The target is a head-tail joining protein from Jeongeupia, or possibly one domain of it. Its binding site combines a helix bearing hydrophobic side chains with neighboring strands and loops that carry charged ones.

Target sequence: MGSPADRHLYGSLRSLLRTFGEPAVLDDGTVIRVLFDAPVKLEGLPGGISLVDNLPTARYRLADLPAGTTTLHRRLITLRGQTWLVANVEPGDDGTERAQLGVRS

The starting design is a 91-residue minibinder: YNIYDIAKKIIELAQGLKEILEKEKKGKKVEKEKEKAVEEIKKNLSKLLKLLKKQPFQNEEFDKKKREKLKRFKEYLDNDDYEEFIKSILQ

Here is the predicted structure of the unmutated complex.
């Protein structure tokens, strides 16, 4: 039996981005699919649990980046009709990068 | 929970349902397992739909399409159209 984890990871990520993702245009014109997430701010809960406003994020496969591009850190992307600055990035352990998006061009 | 975590859960559950359906084709009794999987998928689709409606930075074109897609997934499951659901969500 082959490695189910490897097949599961690739299939899950492709399906996730195809199904729930949306297009983003890189500053060189390349189009990739990203998962956009802008967490909703919630009022503090009894017991001290709270959510703080976070920057919107885009998650994408590193394999989808143009040749020679290993990260989108400090790049501009156009997503949801807006141009965003990739202010910070976090690598995933699944071949993805998660970008925190600034609202400035 | 965020959108990535919920979406990942839904995809994983859909892959599990696909496996359950393959067992059923081989004659195994899976009705309880199938019902449980479908219920869990519907629950997470509802969570994701609620979260998408609450997101700031709404874009009518993209967000409406996502909500319509989620509703279509729920319709497939409500109508026991599991093969169409799997084909649609796992392609």
């Amino acid at each position: 039996m082959g490695s189910p984890a490897d097949r599961h990871l690739y299939g899950s990520l492709r399906s996730l981005l195809r199904t729930f993702g949306e297009p983003a245009v890189l500053d060189d014109g390349t189009v990739i699919r990203v998962l956009f997430d802008a967490p909703v701010k919630l009022e503090g809960l009894p017991g001290g649990i709270s959510l703080v406003d976070n920057l919107p994020t885009a998650r994408y496969r590193l394999a989808d980046l143009p040749a020679g591009t290993t990260t989108l850190h400090r790049r501009l992307i156009t997503l949801r009709g807006q141009t965003w600055l990739v202010a910070n990035v976090e690598p995933g352990d699944d071949g993805t990068e998660r970008a925190q998006l600034g609202v400035r061009s | 929970y965020n959108i990535y975590d919920i979406a990942k859960k839904i995809i994983e559950l859909a892959q599990g349902l696909k496996e359950i359906l393959e067992k059923e084709k081989k004659g195994k009794k899976v009705e309880k397992e199938k019902e449980k999987a479908v219920e869990e998928i519907k629950k997470n689709l509802s969570k994701l739909l609620k979260l998408l409606k609450k997101q700031p930075f709404q874009n009518e074109e993209f967000d409406k399409k996502k909500r319509e897609k989620l509703k279509r997934f729920k319709e497939y499951l409500d109508n026991d159209d599991y093969e169409e659901f799997i084909k649609s969500i796992l392609q």

The binder's first helix lies against target Leu16, Phe20 and Leu35. Its third helix reaches target Thr19, Phe20, Glu22 and Arg80, and its tail hydrogen-bonds to the target helix. All structures and binding effects described here are computed, not measured. Each candidate is made from the working design, the best so far, and compared with it.

## Candidate 1

Q: What happens on changing leucine 48 to glutamate in the binder's second helix and lysine 66 to glutamate in its third?

A: Predicted binding is weaker. Leu48 rests against target Phe20, which Glu48 hardly reaches. Glu66 gives up the lysine's salt bridge to target Glu22 and hydrogen bond to the Phe20 backbone. Either mutation could be responsible, and the starting design stays.

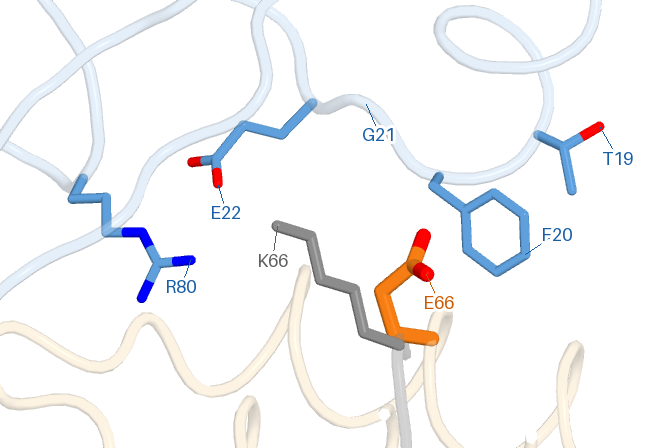
Lysine 66 to glutamate near target Phe20, Glu22 and Arg80, with the old side chain gray, the new one orange and target residues blue. These views use one predicted model apiece and draw its polar contacts as dashes; only those that persist from model to model count as bonds in the text.

## Candidate 2

Q: How does the first helix take tyrosine 4 to tryptophan, glutamine 15 to serine and glutamate 19 to aspartate?

A: This is a better predicted binder, and it becomes the working design. Trp4 loses the tyrosine's hydrogen bond to target Asp94 but keeps Leu16, Leu35 and Arg59 and also reaches Leu13, Leu17 and Thr96. Ser15 drops hydrogen bonds to target His8 and Ser12, while binder position 19 has no lasting contact either way. The larger ring's hydrophobic coverage is the likeliest cause, though it is not tested alone.

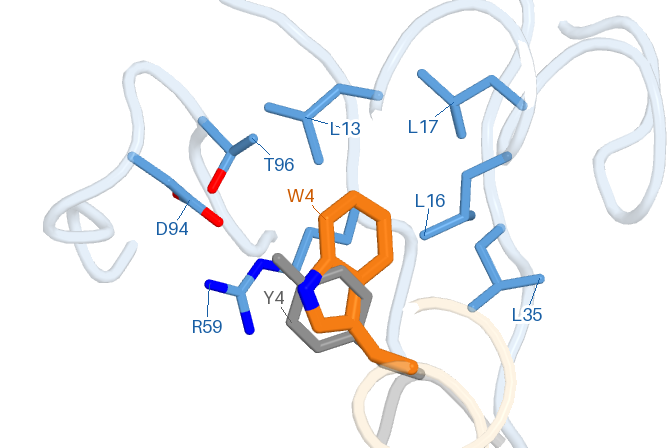
Tyrosine 4 to tryptophan among target Leu13, Leu16, Leu17, Leu35, Arg59, Asp94 and Thr96.

## Candidate 3

Q: What of isoleucine 11 to threonine and leucine 17 to phenylalanine in the first helix, with glutamate 60 to aspartate in the loop before the third?

A: Predicted binding is about the same, so none is kept. Ile11 spans target Ser12, Ser15, Leu16 and Phe20, whereas the smaller Thr11 retains only Ser12. Asp60 gains a salt bridge to target Arg80, perhaps offsetting that loss. Binder position 17 stays out of the interface.

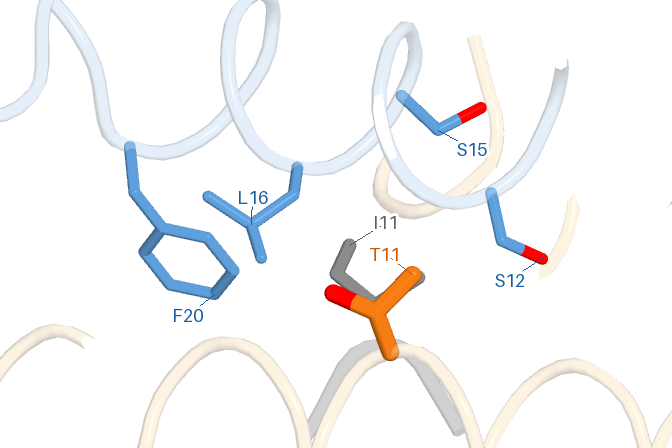
Isoleucine 11 to threonine beside target Ser12, Ser15, Leu16 and Phe20.

## Candidate 4

Q: In the third helix, what do aspartate 63 to glutamate and leucine 70 to isoleucine do?

A: The candidate scores level with the working design, which stays. Glu63 preserves the salt bridge to target Arg80 and lies against it, but approaches the like charge of target Glu22. Ile70 only grazes target Phe20, where leucine makes firmer contact.

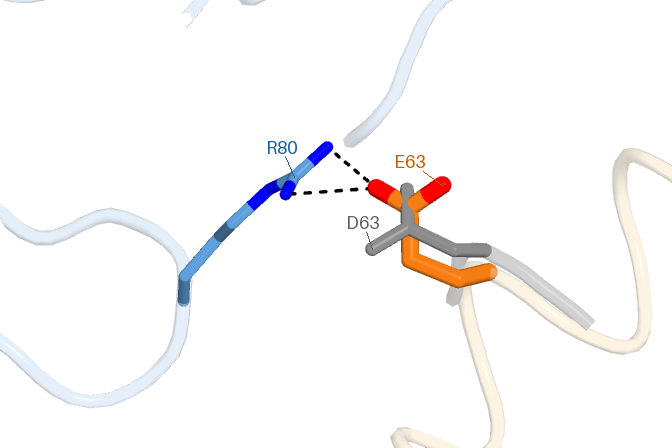
Aspartate 63 to glutamate beside target Arg80.

## Candidate 5

Q: What follows from phenylalanine 57 to asparagine and glutamate 60 to aspartate, both in the loop before the third helix?

A: The pair is computed to be favorable, and both join the working design. Unlike Glu60, the shorter Asp60 settles against target Arg80 in a salt bridge. Phe57, though it touches the target in the starting model, has no stable contact by now, and neither does Asn57. The bridge plausibly helps, but it also appears in candidate 3 without a gain, so Asp60 cannot take sole credit.

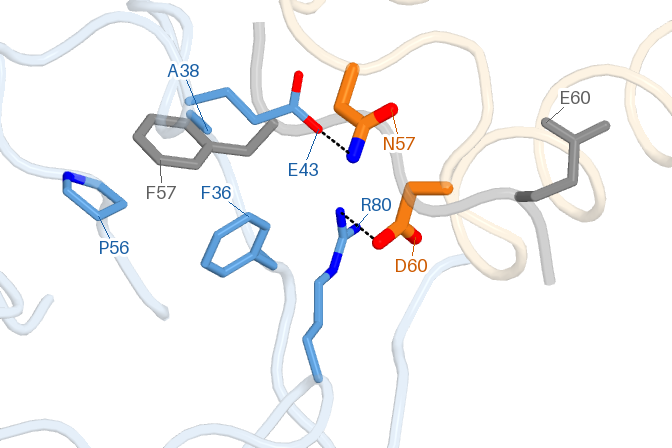
Glutamate 60 to aspartate and phenylalanine 57 to asparagine, with target Phe36, Ala38 and Arg80.

## Candidate 6

Q: Suppose we change phenylalanine 62 to methionine and aspartate 63 to glutamate in the third helix, and leucine 90 to glutamate in the tail?

A: The result is a poorer predicted binder and is set aside. Phe62 lies across target Glu22, Pro23 and Arg80, but Met62 holds only Glu22. The backbone hydrogen bond at binder position 90 moves from target Ser15 to Arg18. Glu63 still pairs with target Arg80 and is tolerated in candidate 4, so suspicion falls on the other mutations.

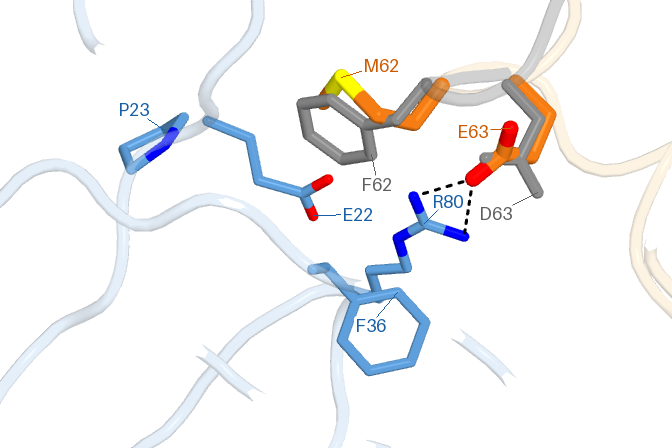
Phenylalanine 62 to methionine and aspartate 63 to glutamate near target Glu22, Pro23 and Arg80.

## Candidate 7

Q: How do isoleucine 11 to threonine, aspartate 60 to glutamine and, in the third helix, phenylalanine 73 to tyrosine fare together?

A: They score far below the working design. Thr11 again keeps only target Ser12, neutral Gln60 loses the salt bridge to target Arg80, and Tyr73 stays on target Thr19 but leaves Phe20. Weakening the hydrophobic and charged patches together may explain the size of the drop.

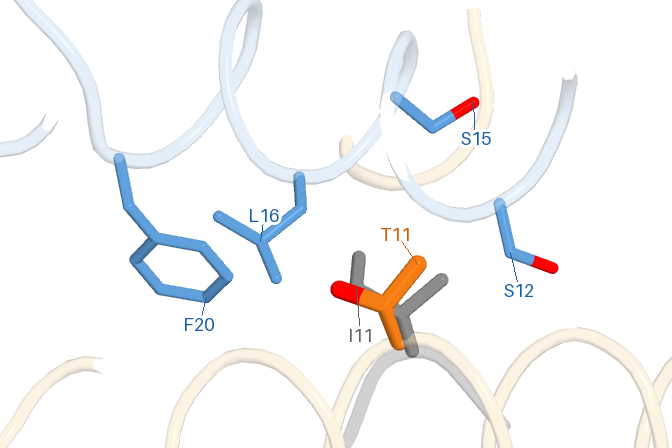
Isoleucine 11 to threonine facing target Ser12, Ser15, Leu16 and Phe20.

## Candidate 8

Q: Along the first helix, what comes of isoleucine 3 to leucine, glutamate 12 to methionine and glycine 16 to phenylalanine?

A: Predicted binding is essentially unchanged, and the working design stands. Leu3 trades target Leu35 for Asp37. Binder positions 12 and 16 form no lasting contact before or after, so their added hydrophobic bulk apparently goes unused.

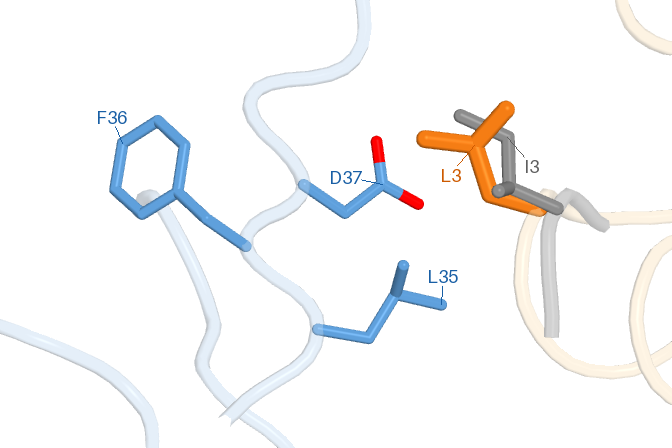
Isoleucine 3 to leucine beside target Leu35, Phe36 and Asp37.

## Candidate 9

Q: What if isoleucine 3 to leucine is paired with isoleucine 11 to threonine?

A: The pair is computed to be roughly neutral and is not kept. Leu3 again moves to target Asp37, and Thr11 releases target Ser15, Leu16 and Phe20. Binder Lys66 regains a hydrogen bond to the target Phe20 backbone that disappears in candidate 5. Either that compensates, or Ile11 matters less than its contacts suggest.

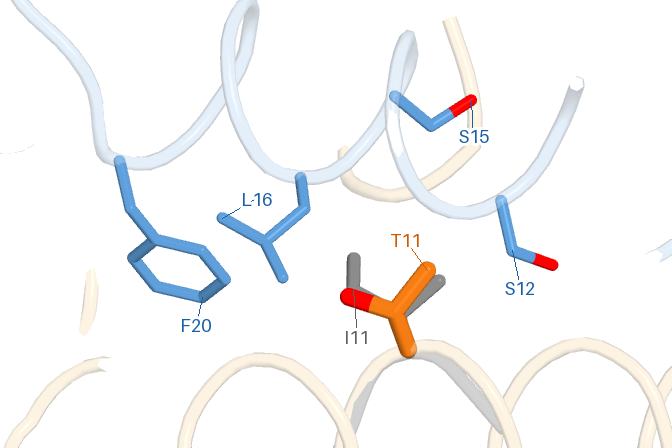
Isoleucine 11 to threonine, shown with target Ser12, Ser15, Leu16 and Phe20.

## Candidate 10

Q: What is the effect of aspartate 60 to tryptophan, phenylalanine 62 to tyrosine and lysine 66 to glutamine?

A: This is a comparable predicted binder, so the working design remains. Trp60 loses the salt bridge to target Arg80, and Gln66 the one to target Glu22. However, Tyr62 hydrogen-bonds to the target backbone at Phe20 and Gly21, and Gln66 does so at Phe20. These bonds, and the removal of a positive charge near Arg80, may balance the losses.

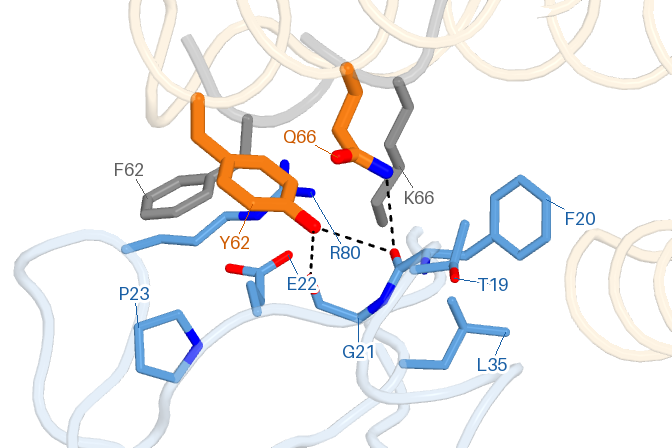
Phenylalanine 62 to tyrosine and lysine 66 to glutamine near target Phe20, Gly21, Glu22 and Arg80.

## Candidate 11

Q: Where do glycine 16 to phenylalanine and phenylalanine 73 to tyrosine leave the binder?

A: It scores below the working design. Binder Phe16 stays clear of the target, as in candidate 8, where it is tolerated. Tyr73 keeps target Thr19 but loses Phe20, suggesting that a ring with a polar hydroxyl fits this hydrophobic spot less well.

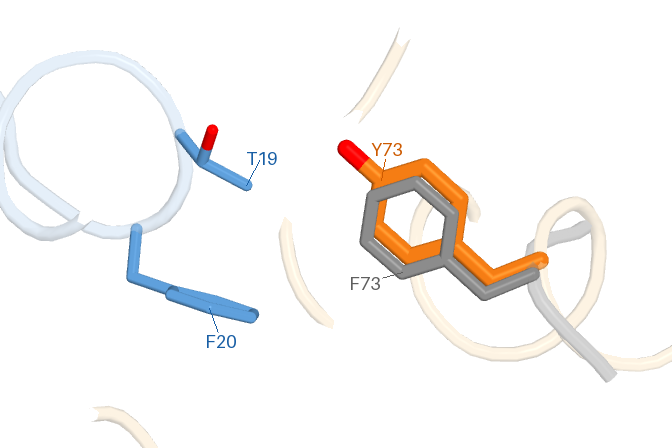
Phenylalanine 73 to tyrosine beside target Thr19 and Phe20.

## Candidate 12

Q: What about alanine 7 to leucine and lysine 23 to alanine, both in the first helix?

A: Together they are computed to be unfavorable. Ala7 sits against target Leu16 and Phe20, and Leu7 adds Leu35. Yet binder Ile3 loses that same Leu35, and binder Ile11 and Leu48 lose Phe20. Binder position 23 lies outside the interface, so the likely cause is the bulkier Leu7 crowding out its neighbors.

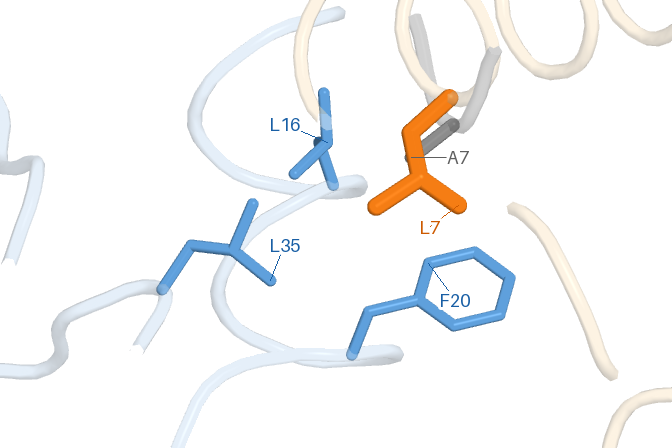
Alanine 7 to leucine among target Leu16, Phe20 and Leu35.

## Candidate 13

Q: How does the binder respond to lysine 69 to serine in the third helix, with leucine 90 to glutamine and glutamine 91 to tyrosine in the tail?

A: Predicted binding is much weaker. Short Ser69 lacks the lysine's hydrogen bond to the target Thr19 backbone. Gln90 loses the backbone bond to target Ser15, and Tyr91 rests on target Arg18 without the glutamine's hydrogen bonds. The polar grip on this helix seems to loosen, though no single mutation can be blamed.

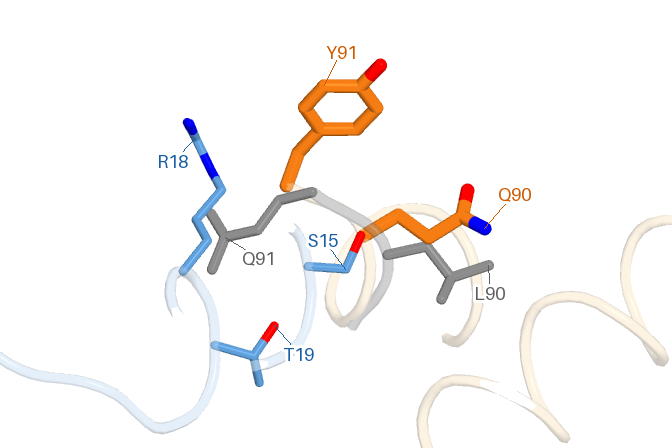
Glutamine 91 to tyrosine and leucine 90 to glutamine near target Ser15, Arg18 and Thr19.

## Candidate 14

Q: What happens with tryptophan 4 to proline and, in the loop after the second helix, proline 56 to arginine?

A: This is a far poorer predicted binder, and it cannot be placed reliably on the target. In the working design, Trp4 covers the target's leucine patch and Pro56 meets target Ala38 and Lys41. Pro4 removes the aromatic ring and may distort the helix, while Arg56 may loosen the loop, but there are no dependable new contacts to confirm either idea.

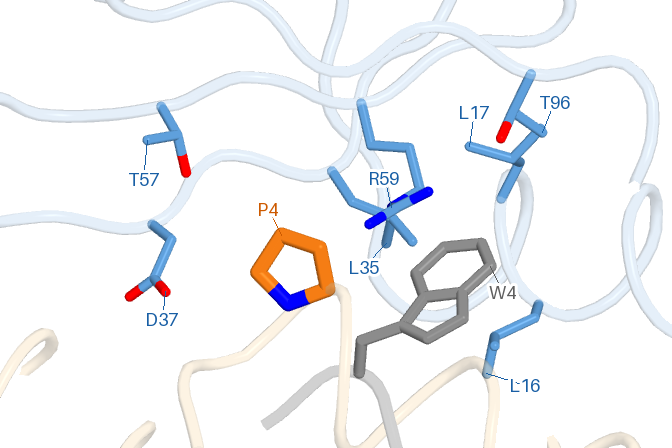
Tryptophan 4 to proline, with target Leu16, Leu17, Leu35, Arg59 and Thr96.

## Candidate 15

Q: Suppose we combine leucine 48 to valine, isoleucine 89 to aspartate in the fourth helix, and glutamine 91 to glutamate?

A: The combination is computed to be strongly unfavorable. Val48 still touches target Phe20. Asp89 exchanges a backbone hydrogen bond to target Thr19 for a salt bridge with Arg18, while Glu91 loses the glutamine's hydrogen bonds to that arginine. Complementary charge seems insufficient to make up for these and other lost contacts.

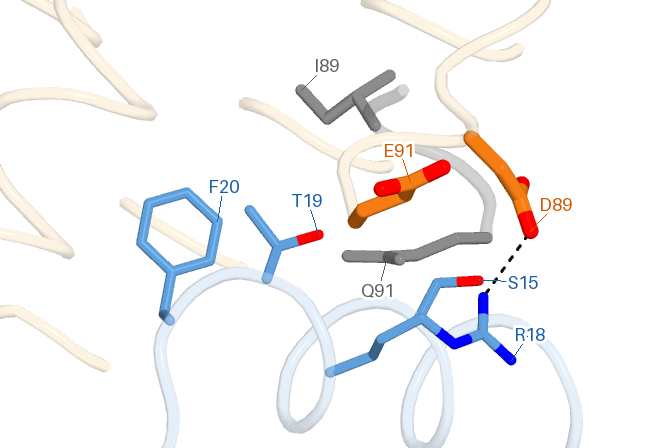
Isoleucine 89 to aspartate and glutamine 91 to glutamate near target Ser15, Arg18 and Thr19.

## Candidate 16

Q: What results from tryptophan 4 to phenylalanine, with aspartate 63 to alanine and aspartate 78 to serine in the third helix?

A: The candidate scores about even with the working design and is not adopted. Phe4 keeps target Leu16, Leu35 and Arg59 but loses Leu13, Leu17 and Thr96. Ala63 gives up its salt bridge to target Arg80, and binder position 78 remains uninvolved. The contacts do not explain why these losses cost so little.

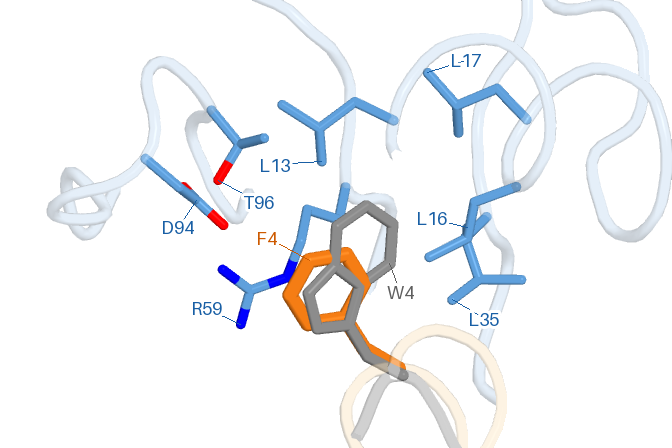
Tryptophan 4 to phenylalanine among target Leu13, Leu16, Leu17, Leu35, Arg59 and Thr96.

## Candidate 17

Q: How do alanine 7 to glutamate, proline 56 to glutamine and aspartate 63 to glutamate turn out?

A: Predicted binding is far weaker, with no trustworthy bound arrangement. Glu7 would force a charge against target Leu16 and Phe20, where alanine fits, and burying an unpaired charge is costly. That is a plausible cause, but binder Pro56 is also replaced, as in candidate 14, and may contribute.

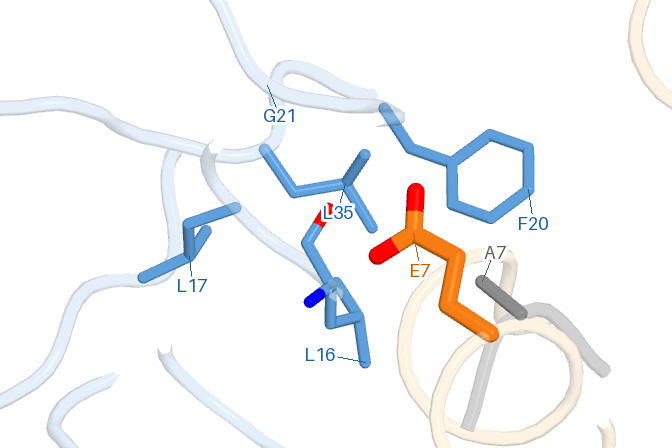
Alanine 7 to glutamate, laid onto the working design's pose, near target Leu16, Phe20 and Leu35.

## Candidate 18

Q: What if alanine 7 to leucine accompanies aspartate 60 to glutamine?

A: The pair scores far below the working design. Leu7 again reaches target Leu35 while binder Ile11 loses target Phe20, and Gln60 lets go of target Arg80. The drop exceeds that of candidate 12, suggesting that the missing salt bridge adds to the cost of crowding.

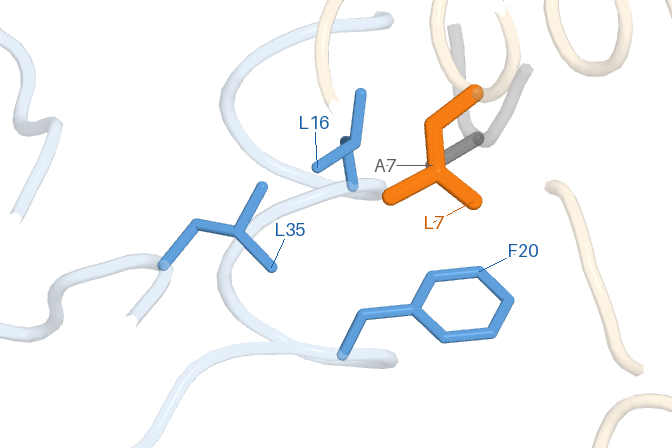
Alanine 7 to leucine facing target Leu16, Phe20 and Leu35.

## Candidate 19

Q: What comes of leucine 48 to asparagine with aspartate 60 to alanine?

A: They make a much poorer predicted binder. Polar Asn48 leaves target Phe20, and Ala60 cannot pair with target Arg80. The binder also shifts, with Trp4 losing target Leu17 and Lys8 losing target Leu13 and Leu16. One or both of the original residues probably help hold it in position.

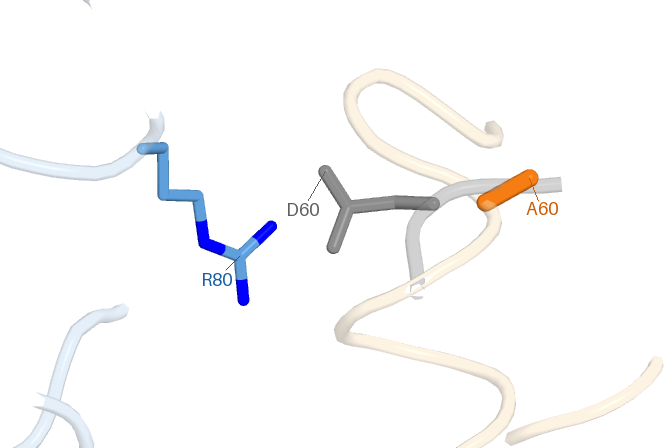
Aspartate 60 to alanine beside target Arg80.

## What the predictions favor

The best design is candidate 5, a better predicted binder than the start. It carries tyrosine 4 to tryptophan, glutamine 15 to serine, glutamate 19 to aspartate, phenylalanine 57 to asparagine and glutamate 60 to aspartate.

Final sequence: YNIWDIAKKIIELASGLKDILEKEKKGKKVEKEKEKAVEEIKKNLSKLLKLLKKQPNQNDEFDKKKREKLKRFKEYLDNDDYEEFIKSILQ

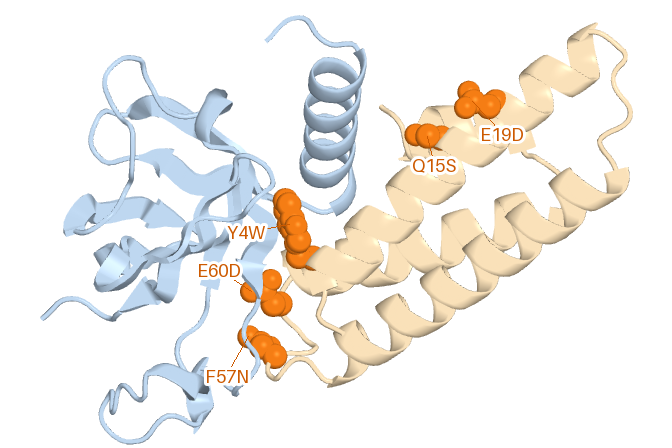
The final complex, with the target pale blue, the binder pale orange and side chains that differ from the start as orange spheres.

Because the mutations come in groups, lessons about single positions are inferences. The predictions favor close hydrophobic packing over target Leu16, Phe20 and Leu35. On the binder, that means an aromatic ring at position 4 (tryptophan, with phenylalanine tolerated), a small alanine at 7, leucine at 48 and phenylalanine at 73. Positions 3, 11 and 70 appear more forgiving.

Around that patch, they favor partners for target Arg80 and Glu22: binder Asp60, an aromatic ring at 62, and Lys66, although hydrogen bonds from Tyr62 and Gln66 may stand in for the salt bridges. They also favor keeping binder Pro56, along with Lys69 and residues 89 to 91, which hydrogen-bond to target Ser15, Arg18 and Thr19.

The changes to avoid, as modelled, are proline at binder position 4, bulk or charge at 7, polar groups at 48 or 73, uncompensated loss of Asp60, and tail mutations that sacrifice hydrogen bonds.